The binder in this series covers a long, narrow surface formed by two helices of a methyl-accepting chemotaxis protein from Pseudomonadota. Much of that surface is nonpolar, with polar and charged side chains scattered along it.

Target sequence: MERDVLEANRVSNEASQSMAEIRSSSEQISQIVASIDELSFQTNLLALNAAVEAARAGELGKGFAVVATEVRNLSQRCAREASQIRELINQNMDKIGEGVARVTASGTALKAAAENTGRMKQYVSDIARAANEQSLGVSQVHQAL

The binder is an 87-residue minibinder with three helices.

Starting sequence: SISKAFELYNEFLDELIELIEEALEEVDEDDDDEDDDEDGEEREEIKSVLKTLIKLLKALKENPDDKEILKEIIQQMKKLIEIFKSQ

The predicted pose of the binder on its target:
């Protein structure tokens, strides 16, 4: 009983640490997505300006206007996909938060169970000691007679 | 979803590099077919900016958190726009 509670508490602590590692990884991915968003936004804005100016630059800019338009389309696609990934990351962070709360509550309950088990062991020990003292007392009374 | 974010990042940068390489080929193709161009100074400046962008984008791909590389990319894009504005 006591050994099973201690093992369950150890497994609970390992689960809590695993969730913290997953949270850290999700935060790193959130930073990568933020970088994609910044690059996509800046590239989209600059590609629009480049396409307009290339179109007005005549012969020098003809091929560039087409490429700049393609860069803009790529940037818009990437921004849309990055927004979808950000939504998933936010949902995962919420789920991780709930998981951490549940594991923390389980750890608290396991600590209380371990303390109750310890008290039970003490009660059993006290009863056993009292029974032994009663047995000795009875034996001593019997011998005096 | 960790794998998905890295895939998007690499795909975006790879596709952007490819488009810039296409633009560089167009500038080189016009230059290589003939002798010296009277406007060759501007073409050489455009080539330099495009080559620098490719290097910076490859470096950003290897160092996704490096904000200084990103700032340099944006500055080079602004320089390219200024060249076209001056036409």
């Amino acid at each position: 009983m006591e050994r099973d509670v201690l093992e369950a508490n150890r497994v609970s602590n390992e689960a809590s640490q695993s969730m913290a590692e997953i949270r850290s990884s999700s935060e790193q991915i959130s930073q990568i997505v933020a970088s994609i968003d910044e690059l996509s936004f800046q590239t989209n804005l600059l590609a629009l300006n480049a396409a307009v100016e290339a179109a007005r630059a005549g012969e020098l800019g003809k091929g560039f206007a087409v490429v700049a338009t393609e860069v803009r389309n790529l940037s818009q696609r990437c921004a849309r996909e990055a927004s979808q990934i950000r939504e998933l990351i936010n949902q995962n962070m919420d789920k991780i938060g709930e998981g951490v709360a549940r594991v923390t509550a389980s750890g608290t309950a396991l600590k209380a169970a371990a303390e109750n088990t310890g008290r039970m062991k003490q009660y059993v020990s006290d009863i056993a000691r009292a029974a032994n003292e009663q047995s000795l007392g009875v034996s001593q009374v019997h011998q005096a007679l | 979803s960790i794998s998905k974010a890295f895939e998007l990042y690499n795909e975006f940068l790879d596709e952007l590099i490819e488009l810039i390489e296409e633009a560089l080929e167009e500038v080189d193709e016009d230059d290589d077919d003939e002798d010296d161009d009277e406007d060759g100074e501007e073409r050489e400046e455009i080539k330099s900016v495009l080559k620098t962008l490719i290097k910076l984008l490859k470096a950003l791909k290897e160092n996704p958190d490096d904000k200084e590389i990103l700032k340099e990319i944006i500055q080079q894009m602004k320089k390219l726009i200024e060249i076209f504005k001056s036409q």

All structures and outcomes here are predicted by a model, and none comes from an experiment. Mutations always refer to the binder, and each design is built on and compared with the current lead, the best design so far. We begin with the starting sequence, which the model cannot place reliably on the target.

## Design 1: F6M

Predicted affinity (F6M): essentially no departure from the current lead. Replacing an aromatic ring in the binder's first helix with flexible methionine leaves the binding mode unresolved, so there are no dependable contacts to compare. Phe6 stays.

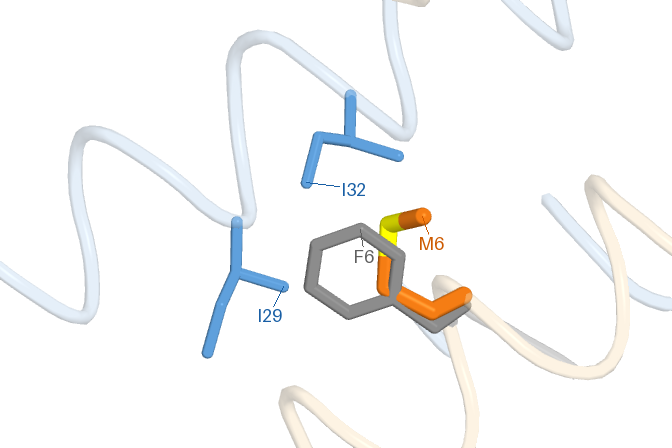
F6M near target Ile29 and Ile32, with the old side chain in gray, the new one in orange and target residues in blue. The close-ups each come from a single predicted structure, whose polar contacts are dashed; only those that persist from model to model count as bonds in the text.

## Design 2: I74L

With I74L in place, the binder is predicted to underperform the current lead. This third-helix mutation keeps the side chain's size and moves its branch point. Neither version docks convincingly, so contacts cannot explain the decline. Ile74 stays.

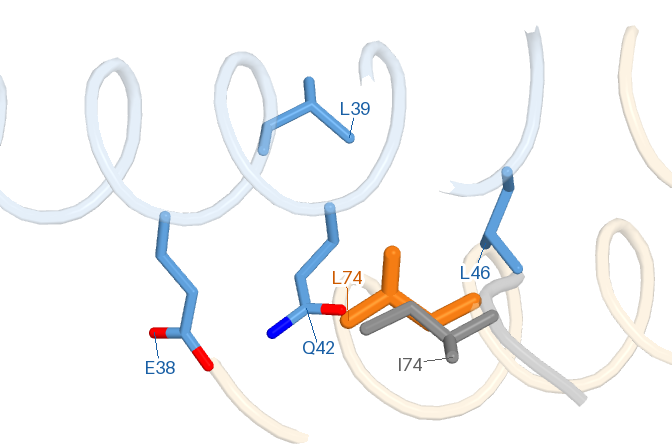
I74L with target Glu38, Leu39, Gln42 and Leu46.

## Design 3: L60Y

Applied to this binder, L60Y is predicted to be beneficial for binding. A well-defined complex now appears, in which Tyr60, on the second helix, rests against target Leu39 and hydrogen-bonds to target Ser35. Tyrosine plausibly suits this spot because it offers a ring to the nonpolar neighbor and a hydroxyl to the polar one. This design becomes the current lead.

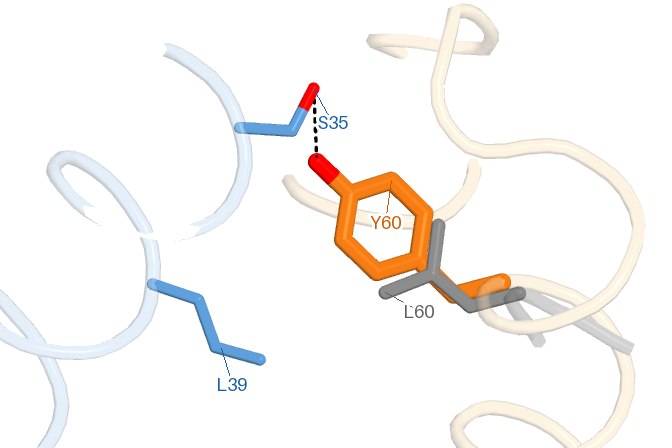
L60Y with target Ser35 and Leu39.

## Design 4: E22K

Computationally, the binder carrying E22K compares favorably with the current lead. Glu22, on the first helix, sits close to the like charge of target Glu70. Lys22 forms a salt bridge with that residue and also leans on target Val67. Turning repulsion into attraction is the likely source of the gain, and E22K is carried forward.

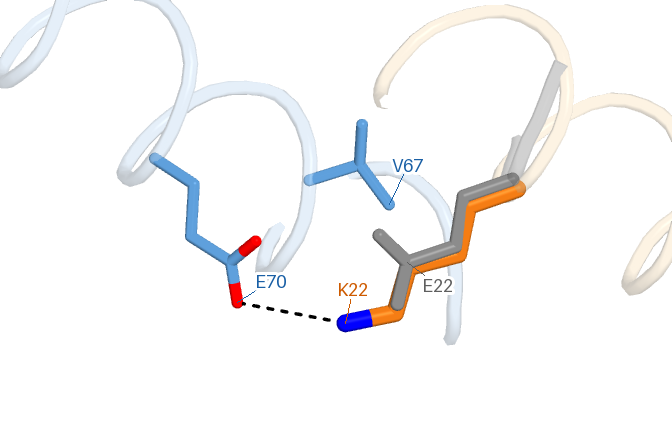
E22K with target Val67 and Glu70.

## Design 5: L16R

The L16R variant's predicted affinity is far lower than that of the current lead. Leu16, in the middle of the first helix, contacts target Val71; with arginine there, the model no longer finds a reliable placement for the binder. Burying a charge against nonpolar surface is costly, which probably explains the loss. Leu16 stays.

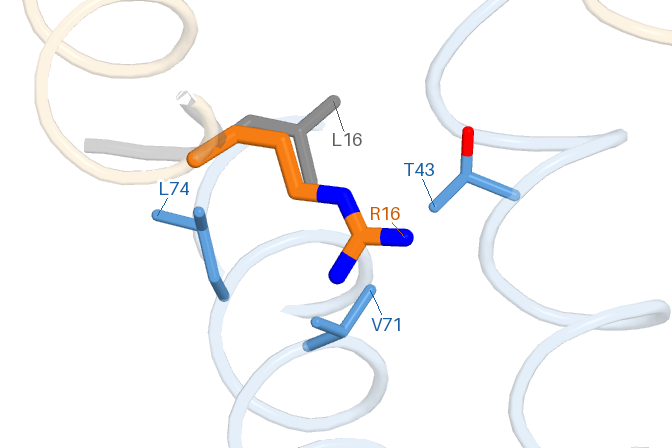
L16R, laid onto the earlier design's pose, with target Thr43, Val71 and Leu74.

## Design 6: A23G + Q87L

Bearing A23G + Q87L, the binder is expected to bind more strongly. Ala23 lies against target Phe64 and Val67, which Gly23 only grazes. At the binder's C-terminus, Leu87 keeps glutamine's contacts with target Ala57 and Leu60 but brings a better chemical match to them. Binder Asp39 also reaches target Leu60, while binder Phe84 loses both Ala57 and Leu60. Leucine is an appealing explanation, though neither mutation is tested alone. Both enter the current lead.

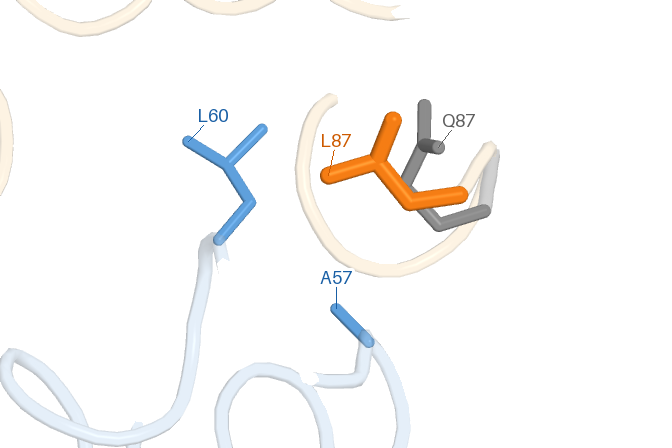
Q87L with target Ala57 and Leu60.

## Design 7: K78I + L80M

Predicted affinity (K78I + L80M): a large decline from the current lead. On the third helix, Lys78 lies against target Leu46, which the shorter Ile78 hardly reaches. Met80 retains leucine's contact with target Phe64. Elsewhere, binder Leu13 loses target Leu39, and binder Asp39 loses target Leu60. Lysine's long carbon chain may be useful packing material, but either mutation could be responsible. Neither is kept.

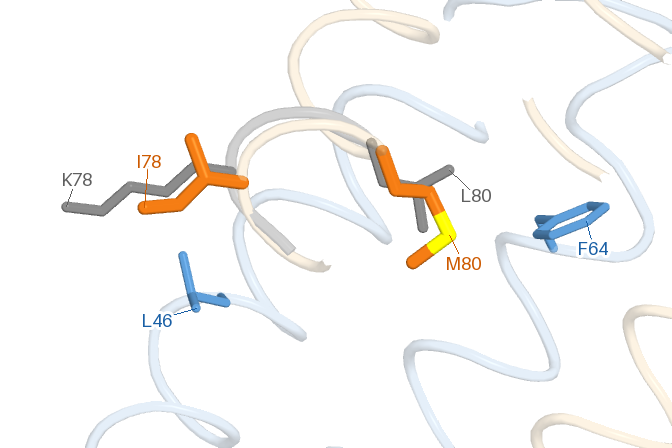
K78I and L80M with target Leu46 and Phe64.

## Design 8: L19Y + E26S + R43W

With L19Y + E26S + R43W in place, the binder is predicted to fall far short of the current lead. Locally, little is lost. Tyr19 keeps target Glu70, Val71 and Leu74, Trp43 keeps target Leu60, and Ser26 keeps target Gly63 while adding a hydrogen bond to the target backbone at Phe64.

Some new contacts form elsewhere, but binder Lys22 loses both Val67 and its salt bridge to Glu70 on the target. The added bulk may shift the binder enough to break that pairing. All three mutations are dropped.

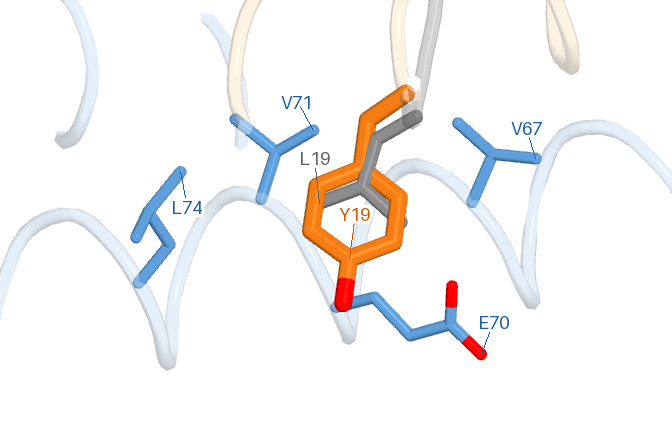
L19Y with target Val67, Glu70, Val71 and Leu74.

## Design 9: L8W

Applied to this binder, L8W is predicted to be strongly detrimental. Leu8, on the first helix, nestles among target Ile36, Glu81, Ala82 and Ile85. Trp8 reaches Cys78 but gives up Ile36 and Ala82. Binder Tyr9, Phe12 and Leu13 also lose target Ile32, Ser40 and Leu39, respectively. In this setting, the large ring seems to push the helix out of its seat. Leu8 stays.

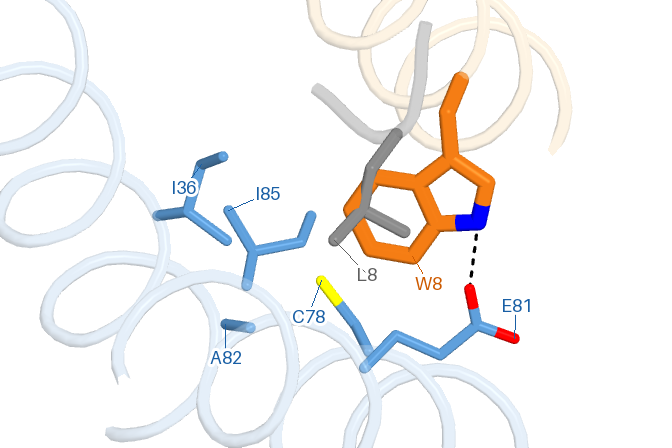
L8W with target Ile36, Cys78, Glu81, Ala82 and Ile85.

## Design 10: I2V + K4G + D65T

Computationally, the binder carrying I2V + K4G + D65T binds comparably to the current lead. Val2 keeps isoleucine's contact with target Ile29 and adds Ser25. Position 4 only brushes target Ile85 as either lysine or glycine. In a loop, Thr65 skims target Gln31 and Ser35, where aspartate has no lasting partner. These peripheral changes appear to matter little in combination, and none is adopted.

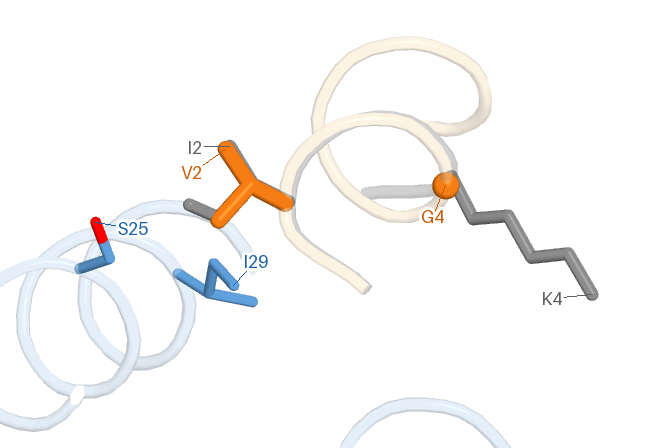
I2V and K4G with target Ser25 and Ile29.

## Design 11: V49A

The V49A variant's modelled affinity is lower than that of the current lead. Neither side chain at this second-helix position makes sustained contact with the target, yet binder Leu13 loses target Leu39 and binder Asp39 loses target Leu60. The effect is presumably indirect: valine may support the packing that holds the binder's helices in position. Val49 stays.

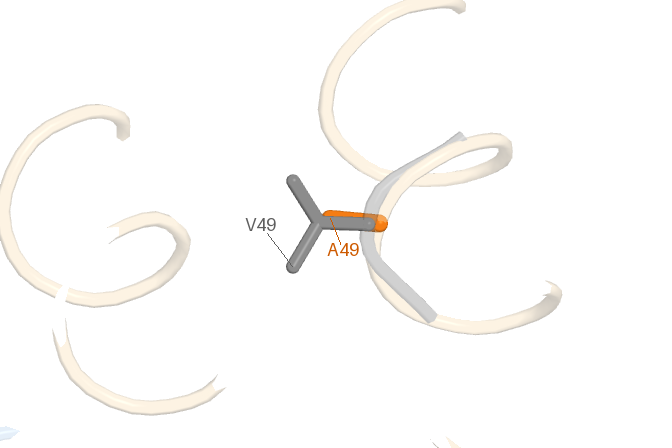
V49A, with no target residue close enough to be drawn.

## Design 12: L8W + L70R

Bearing L8W + L70R, the binder is expected to bind with about the same strength as the current lead. This time Trp8 retains all of leucine's partners, adds target Val33 and Cys78, and hydrogen-bonds to target Glu81. Arg70, on the third helix, contacts target Glu38 and Leu39 as leucine does. Gains elsewhere come with losses, including binder Phe12's contacts with target Leu39 and Ser40.

Comparison with design 9 suggests that L70R offsets the cost of tryptophan, although its own contacts do not show how. Neither mutation is kept.

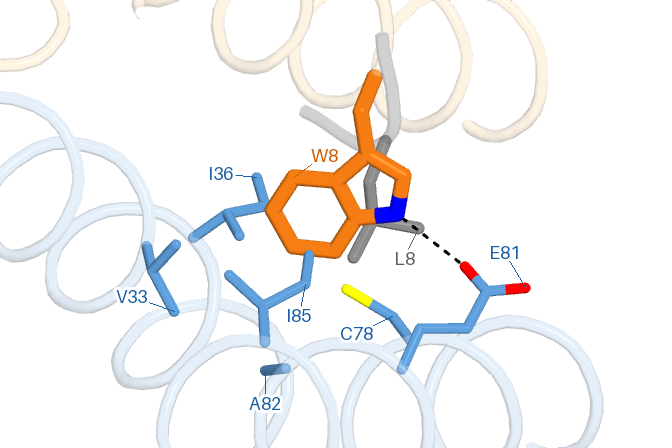
L8W with target Val33, Ile36, Cys78, Glu81, Ala82 and Ile85.

## Design 13: L16Y + D30N + L70F

Predicted affinity (L16Y + D30N + L70F): an improvement over the current lead. Tyr16 keeps target Val71, extends to Leu39 and Thr43, and hydrogen-bonds to Thr43. Unlike the arginine tried here, it supplies a polar tip without a charge. Asn30 hydrogen-bonds to the target backbone at Glu59, which Asp30 scarcely meets. Phe70 adds target Gln42 to the existing Glu38 and Leu39 contacts.

Binder Glu11 also gains a salt bridge with target Arg77. This design cannot apportion credit among the mutations, and all three are carried forward.

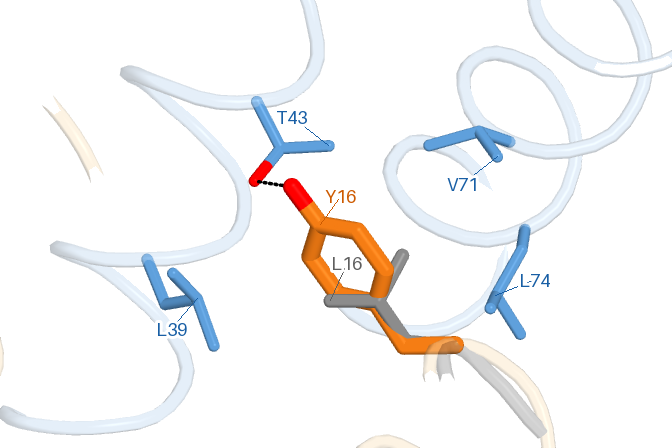
L16Y with target Leu39, Thr43, Val71 and Leu74.

## Design 14: E38K

With E38K in place, the binder is predicted to roughly match the current lead. This binder loop position has no persistent target contact with either charge. In contrast to position 22, the reversal has no partner to act on, which probably explains the indifference. Glu38 stays.

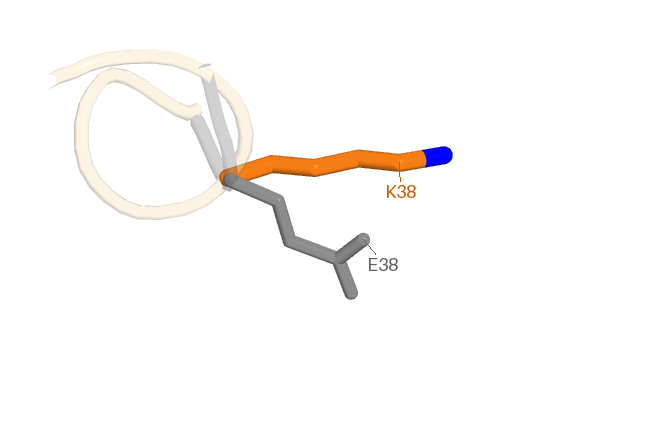
E38K, with no target residue near enough to be shown.

## Design 15: A5K + L19I + I74K

Applied together, A5K + L19I + I74K are predicted to be detrimental to binding. Ala5 sits against target Ile85, whereas Lys5 finds no stable partner. Ile19 keeps leucine's contacts and adds target Val67. Lys74 keeps target Gln42 and Leu46 and hydrogen-bonds to Gln42. Meanwhile, binder Leu8, Tyr9 and Phe12 lose target Ile85, Ile32 and Ile36, respectively, despite gains elsewhere. The start of the first helix appears to loosen, perhaps because of Lys5, though that mutation is not isolated. The current lead is unchanged.

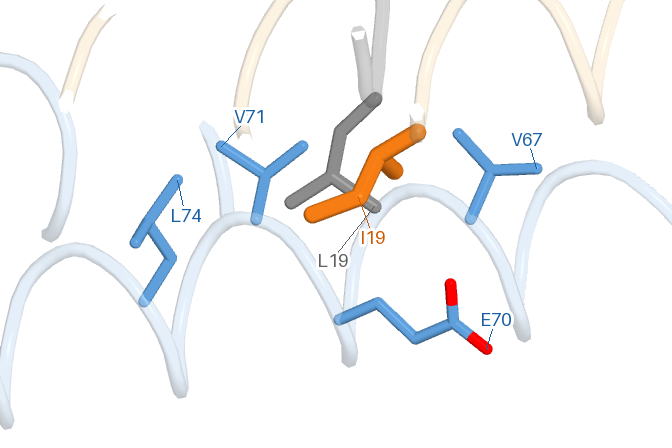
L19I with target Val67, Glu70, Val71 and Leu74.

## Design 16: N30D

Computationally, the binder carrying N30D is on a par with the current lead. Restoring aspartate removes the hydrogen bond to the target backbone at Glu59 and leaves only a glancing contact. That bond therefore seems dispensable, and the gain in design 13 more likely comes from Tyr16, Phe70 or both. Asn30 stays.

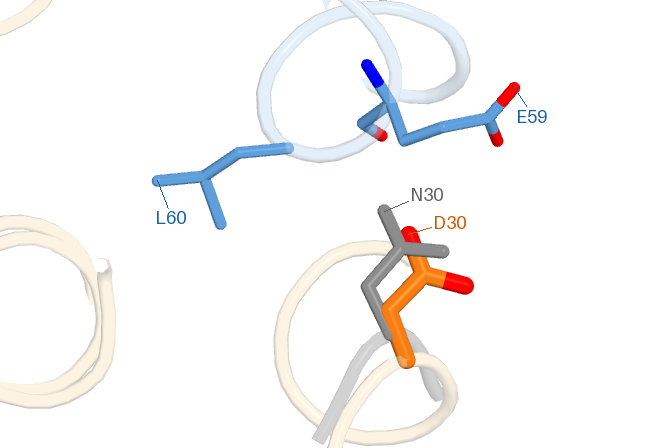
N30D with target Glu59 and Leu60.

## Design 17: L8W + P64L + D65T

The predicted affinity of the L8W + P64L + D65T variant is lower than that of the current lead. Trp8 loses target Cys78 and Ala82, both of which Leu8 now contacts. Binder Pro64 touches target Ile32 and hydrogen-bonds through its backbone to target Ser35; Leu64 does neither, although Thr65 picks up Ile32. Binder Phe12 gains neighbors, but the salt bridge from binder Glu11 to target Arg77 disappears. Crowding at position 8 and a more flexible loop could both contribute. None of these mutations is kept.

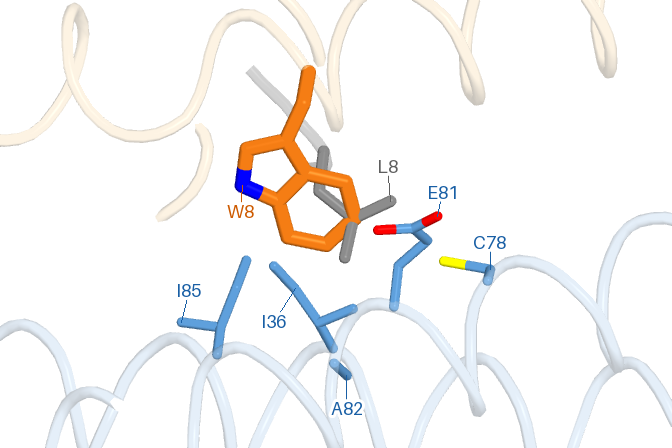
L8W with target Ile36, Cys78, Glu81, Ala82 and Ile85.

## What this target wants from a binder

The best design overall is design 13, which carries L16Y + E22K + A23G + D30N + L60Y + L70F + Q87L. It is predicted to bind far better than the starting sequence, with a confidently modelled interface.

Final sequence: SISKAFELYNEFLDEYIELIEKGLEEVDENDDDEDDDEDGEEREEIKSVLKTLIKLLKAYKENPDDKEIFKEIIQQMKKLIEIFKSL

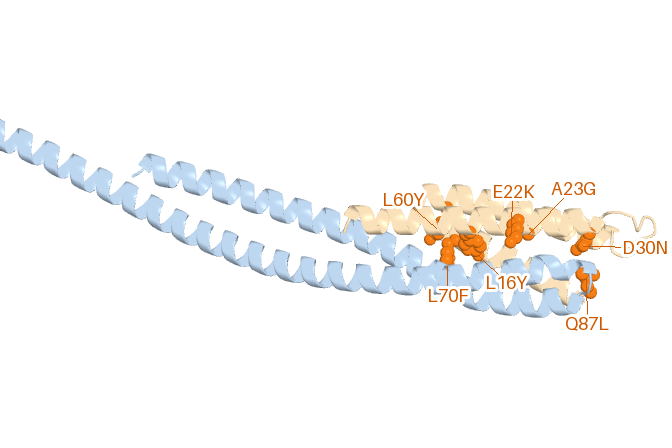
The final complex, with the target in pale blue, the binder in pale orange and side chains that differ from the start as orange spheres.

The predictions favor a first helix that lays nonpolar side chains along both target helices. Binder Leu8 fits among target Ile36, Cys78, Ala82 and Ile85, and binder Phe12, Tyr16 and Leu19 continue the strip toward target Leu39, Val71 and Leu74. Aromatic residues at binder positions 16, 60 and 70 gather around target Leu39, with Tyr60 the one whose benefit is shown alone. Toward the tip of the target's helical pair, binder Leu80, Ile81, Phe84 and Leu87 cover a patch that includes target Leu46, Ala57, Leu60 and Phe64.

At the edges, the predictions favor complementary charge, most clearly a lysine at binder position 22 facing target Glu70. Binder Glu11 and Glu15 likewise pair with target Arg77, though neither is tested by mutation.

They disfavor arginine at position 16, an acid at position 22 and shrinking Val49, even though it lies away from the target. Tryptophan at position 8 is at best tolerated in combination. Above all, the predictions favor side chains that suit their own neighbors while leaving the rest of the interface seated.